# Tuning a minibinder for a bacterial PatA-like domain

A tyrosine stood out at the site on this target, a bacterial PatA-like N-terminal domain-containing protein. Its ring projected from a strand beside a short loop, while a helix rich in leucine and isoleucine formed another part of the surface.

Target sequence: MGGVKGRLKDMSLVDIIQIFNAERKTAAIHLGSEMGYGRIYMKNGSVVHAVYREFAGVEAFYQLLAWKDGEFEVEPDAASPDKTITGSPEGLILEGLRRLDESRGKEEQGGHVGDMESIRLINRLLELGILEKV

Starting minibinder, 69 residues: SFMDMIREIGVNLDREKGREFLAMLQAERKATQEKLAAAKKSEVIKRAMYRNKIKELSNQIANMKALLA

Predicted starting complex, target first:
Amino acid sequence: MGGVKGRLKDMSLVDIIQIFNAERKTAAIHLGSEMGYGRIYMKNGSVVHAVYREFAGVEAFYQLLAWKDGEFEVEPDAASPDKTITGSPEGLILEGLRRLDESRGKEEQGGHVGDMESIRLINRLLELGILEKV
Amino acid sequence: SFMDMIREIGVNLDREKGREFLAMLQAERKATQEKLAAAKKSEVIKRAMYRNKIKELSNQIANMKALLA
């Protein structure tokens, strides 16, 4: 990736999103740590999609906001594969920080969101002709 | 679960294509495992991406094995 990279302890995810919102950037923000790997997609300054573990959309975004340490790397001009998040970056950040205050010591399981991986595989198998609906 | 969804939808399975897809997933996982082993420890994000991809491929492989069983 040819973009900016750094550590979350030096520049928070909130800071990155606020800068990209102000500059109306389109990019993917790659995040890595011992917690795993995640991605946040921005289009014209708006957060439009996020993926982390079995979470996607706003739930993935909120999980990634909780990261205190890790690295980020920006992929400029990366197009998002999906649009699963709407609303202002400010509203998303405020709601995410509110959830962090409330949910210390308890995490939501991604069980209902965790079926997305199965759905993606089934759709892929249908596309490839491996499965055919009766 | 994956197999529960398969049973609910009601599908015909092309087993030859399924086995080819499973073999492709297994080859991709092996290649990704080799990339992870070769990656420098300073490449934190790249290593995290490889670990995540291996996890995703492993889940797909398990699901394909169940489907083809």

All structures and outcomes here came from computation, and none was confirmed by experiment.

The binder's first two helices lay against the target helix spanning D115 to L128, and a short binder strand paired with target residues I130 to V134. Its third helix reached across to the tyrosine, Y37. Each round changed binder residues in the working design, the best so far, and was compared with it.

## Round 1: A48→V + M64→G

In the third helix, A48 rested on target Y37 and M64 on target L125. The variant was a poorer predicted binder and was set aside. G64 made no lasting contact, while V48 met target M11 and I19, and binder I45 left target H30 and E71. The helix had shifted, perhaps because valine was too bulky beside Y37, although losing the methionine may also have mattered.

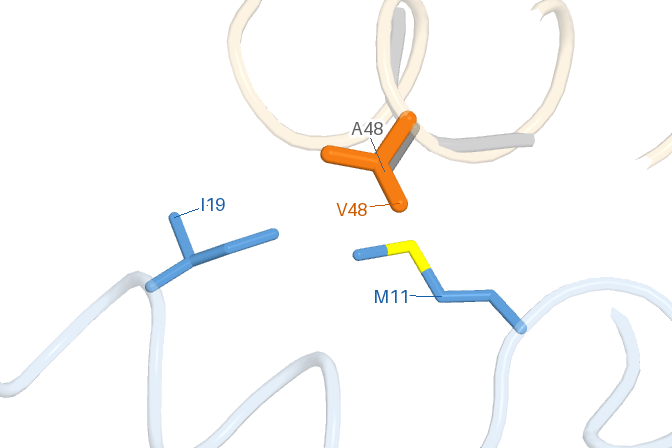
A48→V near target M11 and I19, with the old binder overlaid on the new pose and the old side chain gray, the new one orange and target residues blue. Here and below, any dashes link polar atoms that lie close in one sampled model; the discussion ignores those that don't recur across predictions.

## Round 2: A48→G + K55→F

A48 again started on target Y37, and K55 only grazed target E54. This pair was expected to make a stronger binder, and it became the working design. G48 lightly touched target S33, G36 and Y37, and F55 lay against R53 and E54. Binder V44, I45 and R51 gained contacts with target G32, Y37 and E34, respectively. Glycine may have let the helix settle closer while the ring added buried surface, but neither change was tested alone.

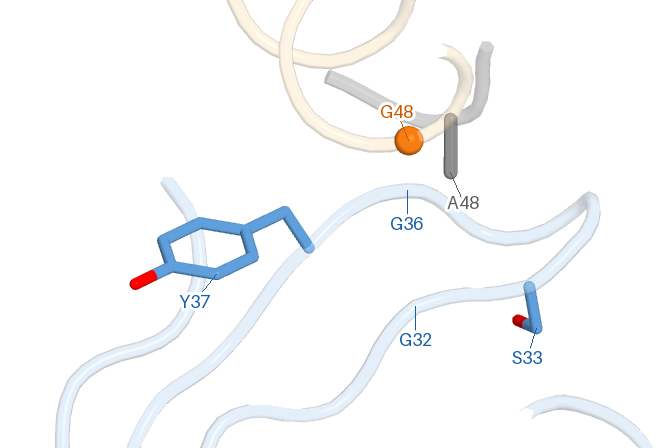
A48→G beside target G32, S33, G36 and Y37.

## Round 3: F2→M + R51→Y

F2 sat against target S118, L121 and I122, and R51 formed a salt bridge with target E34. A weaker binder was predicted, so neither change was kept. M2 reached the same three residues, and Y51 still touched E34 but could not pair charges with it. The missing salt bridge was a plausible cause, as was trading a rigid ring for a flexible chain.

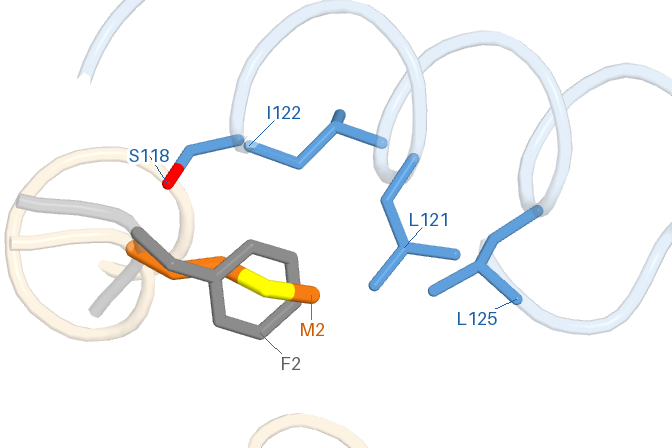
F2→M against target S118, L121, I122 and L125.

## Round 4: V44→A

V44, early in the third helix, leaned on target G32 and E71. Shortening it gave a poorer predicted binder, which was dropped. A44 merely brushed target E71 and E73, and farther along, binder R51 and F55 lost packing against target E34 and R53. Valine's two methyl groups probably helped seat the helix.

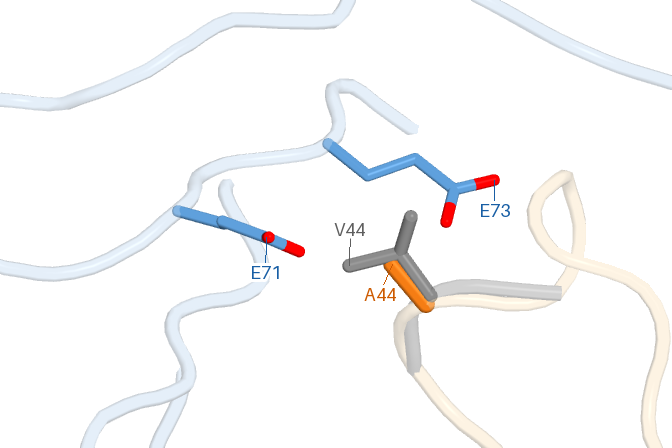
V44→A near target E71 and E73, with the old binder overlaid on the new pose.

## Round 5: V11→I + L67→N

V11, in the binder's strand, touched target L131 and E132, and L67, near the binder's end, also met L131. The variant was expected to be a far weaker binder and was discarded. It could not be placed reliably on the target. Isoleucine may have crowded the paired strands, or polar asparagine may have disrupted the hydrophobic cluster around L131.

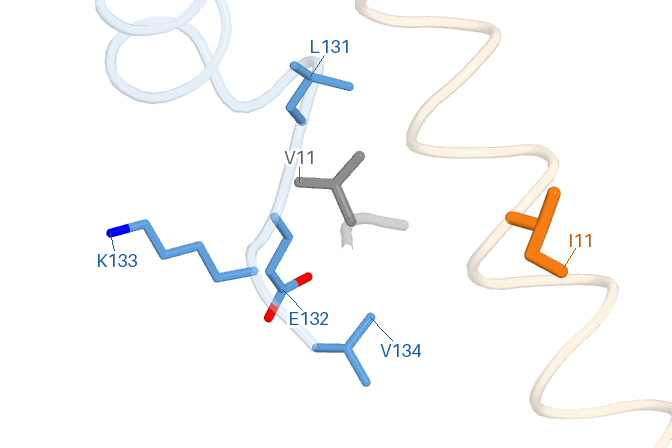
V11→I overlaid on the earlier pose, beside target L131, E132, K133 and V134.

## Round 6: F55→N + L67→D

F55 covered target R53 and E54, while L67 lay on target L131. The result was a much poorer predicted binder, and the working design stood. With no dependable pose, the reason could only be inferred. Both changes replaced hydrophobic bulk with a short polar group, and aspartate would be costly to bury beside a leucine.

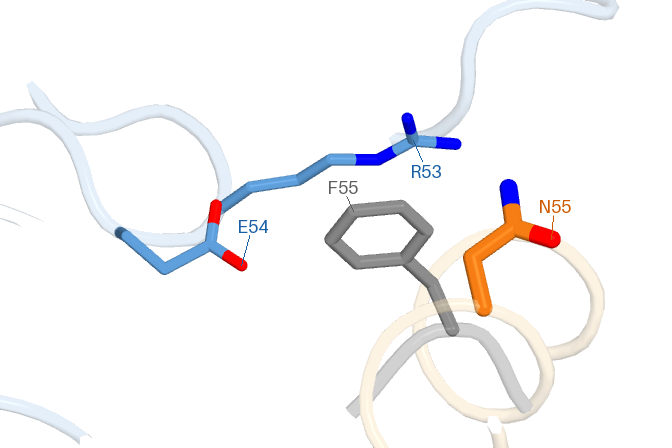
F55→N overlaid on the earlier pose, near target R53 and E54.

## Round 7: F21→Y + F55→M

F21, in the second helix, nestled among target L121, R124, L125, L128 and I130, and F55 rested on target R53 and E54. Together the changes gave a weaker predicted binder and were not retained. Y21 kept L125, L128 and I130 and hydrogen-bonded to R124, whereas M55 found no stable partner. Losing the ring at 55 seemed the likelier cause, though this pair could not establish that.

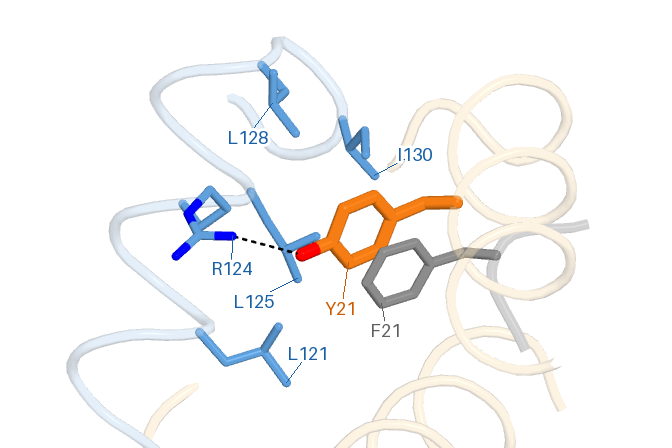
F21→Y among target L121, R124, L125, L128 and I130.

## Round 8: D14→N + N52→D

D14 touched target I130 and shared a backbone hydrogen bond with it. N52 lay on target G36 and Y37, hydrogen-bonding to the Y37 backbone and to R53. Predicted binding was about the same, so the working design stayed. N14 preserved its contacts, and D52 turned the R53 hydrogen bond into a salt bridge. Such a bridge may add little where water competes for both charges.

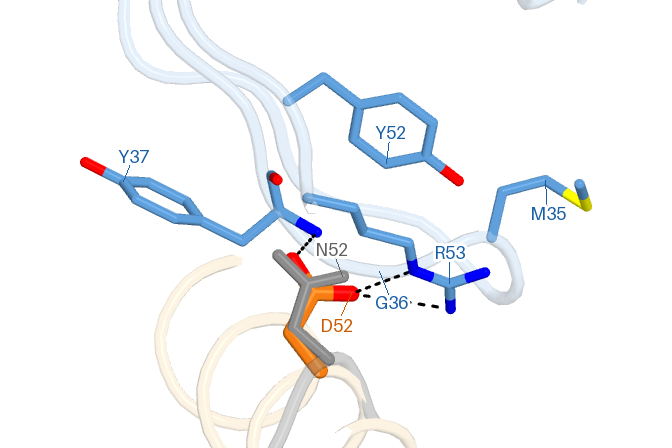
N52→D beside target M35, G36, Y37, Y52 and R53.

## Round 9: K17→G + M64→Q

K17, in the second helix, lay along target I130, and M64 met target L125. A far poorer predicted binder emerged and was rejected. No trustworthy pose was found. Glycine removed lysine's hydrocarbon stem and may have loosened the helix, while glutamine brought a polar tip to a hydrophobic contact, so either could have been responsible.

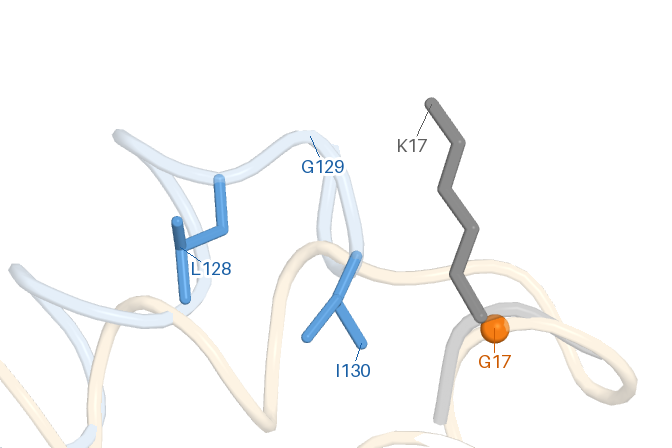
K17→G overlaid on the earlier pose, near target L128, G129 and I130.

## Round 10: I45→T + L67→H

I45 pressed on target H30, Y37, F72 and E73, and L67 on target L131. This variant was expected to be a much weaker binder and went no further. Its position on the target was uncertain. All three polar replacements of L67 had now accompanied large predicted losses, suggesting a need for hydrophobicity there. Each came with another change, however, and here threonine also reduced the nonpolar surface at 45.

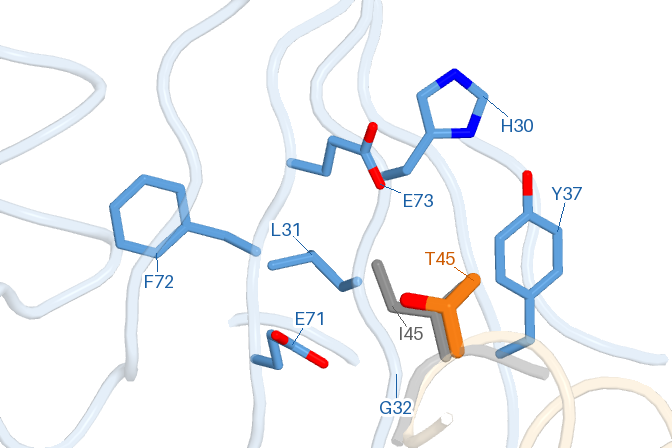
I45→T with target H30, L31, G32, Y37, E71, F72 and E73.

## Round 11: G18→V + V44→H

G18 scarcely reached target I130, while V44 touched target G32 and E71. The pair made a far poorer predicted binder and was abandoned. V18 now pressed on I130, and H44 kept only E71. Binder L13, D14 and F21 lost packing against target L131, I130 and L121, respectively. Valine may have wedged this region apart, and histidine may have fitted badly against the target's strands.

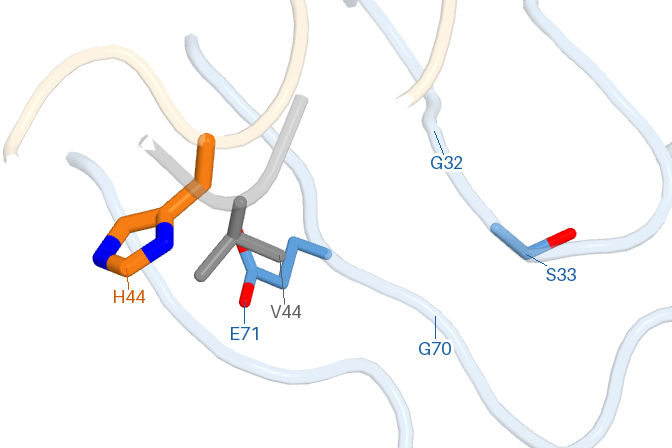
V44→H near target G32, S33, G70 and E71.

## Round 12: K46→E + S58→E

Neither K46 nor S58, both in the third helix, had a persistent target contact. The variant was expected to be a stronger binder, and both changes entered the working design. The glutamates made no lasting contact either, so the interface did not explain the gain. They may have steadied this lysine- and arginine-rich helix.

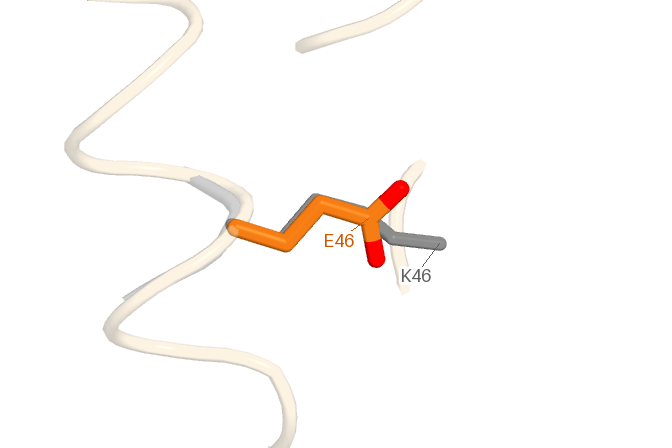
K46→E, with no target residue close enough to draw.

## Round 13: F21→Y

F21, still among target L121, R124, L125, L128 and I130, was changed on its own. The variant was neither a better nor a poorer predicted binder, and phenylalanine stayed. Y21 retained L125, L128 and I130, so the ring apparently did the work and the hydroxyl was tolerated. This pointed toward F55→M as the liability in round 7, although the working design had since changed.

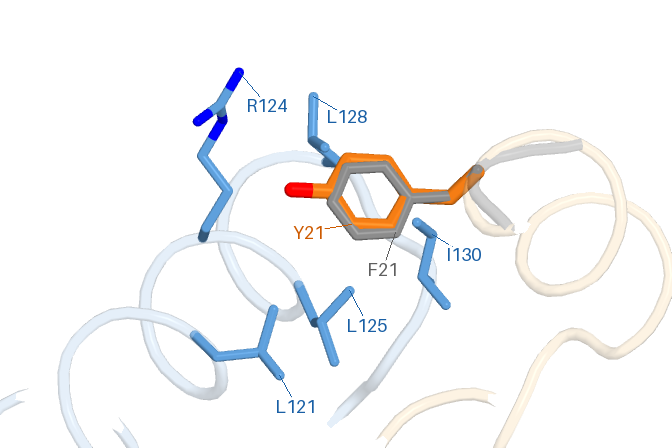
F21→Y alongside target L121, R124, L125, L128 and I130.

## Round 14: I9→Y + D14→N

I9, in the first helix, touched target I122 and K133, and D14 met target I130 through packing and a backbone hydrogen bond. Expected binding was essentially unchanged, and neither change was adopted. Both new residues kept those contacts. Position 9 evidently had room for a ring, and position 14 again seemed indifferent to charge, as suited a backbone interaction.

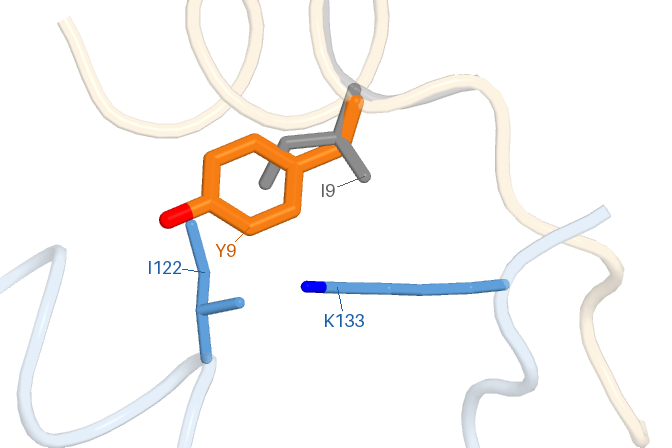
I9→Y beside target I122 and K133.

## Round 15: I45→L

I45 was seated on target H30, Y37, F72 and E73. Its isomer gave a poorer predicted binder, so isoleucine remained. L45 touched H30, L31 and E73 but no longer the two aromatic residues, and binder N52 lost its hold on target Y37. With size and hydrophobicity matched, the position of the side-chain branch probably made the difference.

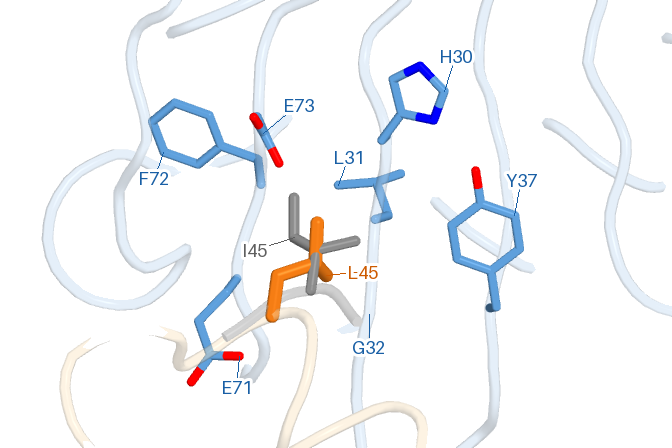
I45→L against target H30, L31, G32, Y37, E71, F72 and E73.

## Round 16: K35→E

K35, in the second helix, had no regular partner on the target. Reversing its charge yielded a better predicted binder, which became the working design. E35 also stayed clear of the target, leaving the gain unexplained by contacts. As in round 12, a better charge balance within the binder was one possibility.

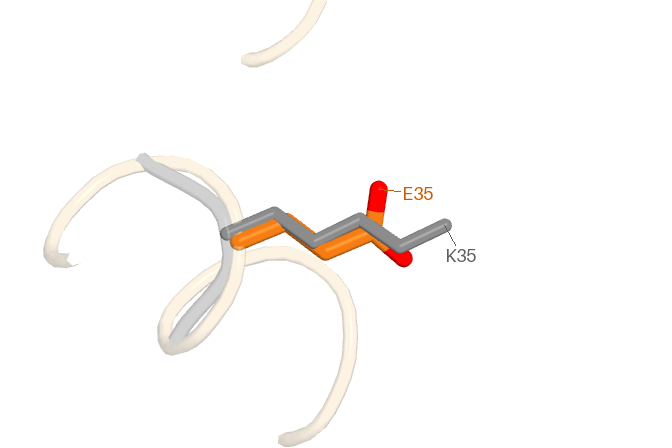
K35→E, with no target residue near enough to show.

## Round 17: F21→I

F21 again began in contact with target L121, R124, L125, L128 and I130. With isoleucine there, the design was expected to be a far weaker binder, and the change was rejected. I21 reached only I130. Since tyrosine had been tolerated, this position appeared to need the reach and flat face of an aromatic ring.

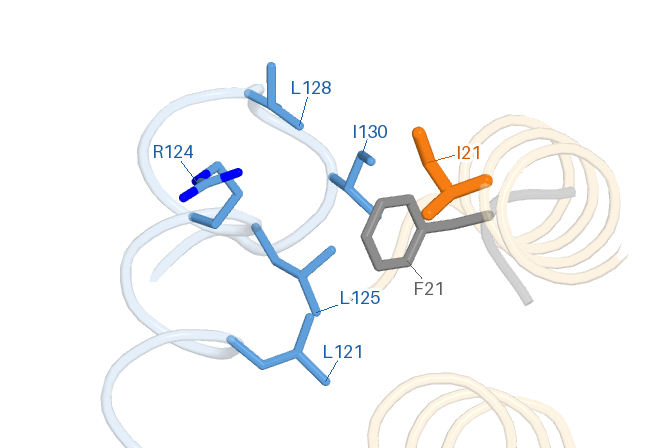
F21→I near target L121, R124, L125, L128 and I130.

## What the target asked of a binder

The best design came from round 16 and carried K35→E + K46→E + A48→G + K55→F + S58→E. It was a far better predicted binder than the start, with a confidently modelled interface.

Final sequence: SFMDMIREIGVNLDREKGREFLAMLQAERKATQEELAAAKKSEVIERGMYRNKIFELENQIANMKALLA

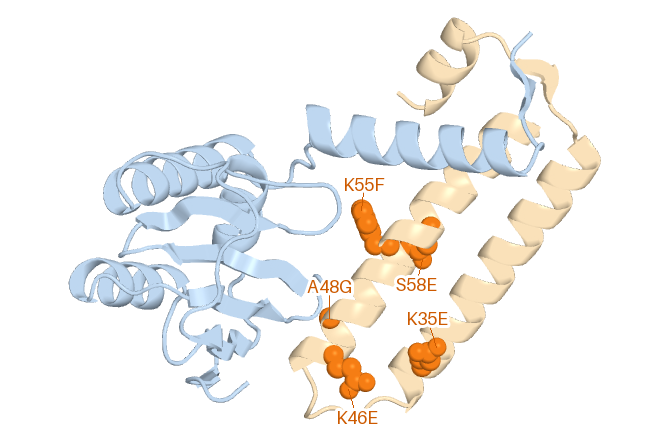
The final complex, with the target pale blue, the binder pale orange and side chains that differ from the start shown as orange spheres.

The predictions favored hydrophobic cover for the target's helix, supplied by binder F2, M5, I6, I9 and M64, with an aromatic ring at 21. Binder G10, N12 and D14 bonded backbone to backbone with target V134, E132 and I130, while V11, L13 and L67 gathered around target L131.

Near target Y37, they favored valine at binder position 44 and isoleucine at 45. Paired changes also supported glycine at 48, which ended with a backbone hydrogen bond to Y37, arginine at 51 facing target E34, and phenylalanine at 55 against target R53. Asparagine or aspartate served at 52, and glutamates were favored away from the interface at 35 and, jointly, at 46 and 58.

The clearest things to avoid were losing the ring at 21, trimming 44 and moving the branch at 45. On less direct evidence, the predictions also argued against bulk at 18, 44 or 48, glycine at 17 or 64, and polar residues at 64 or 67.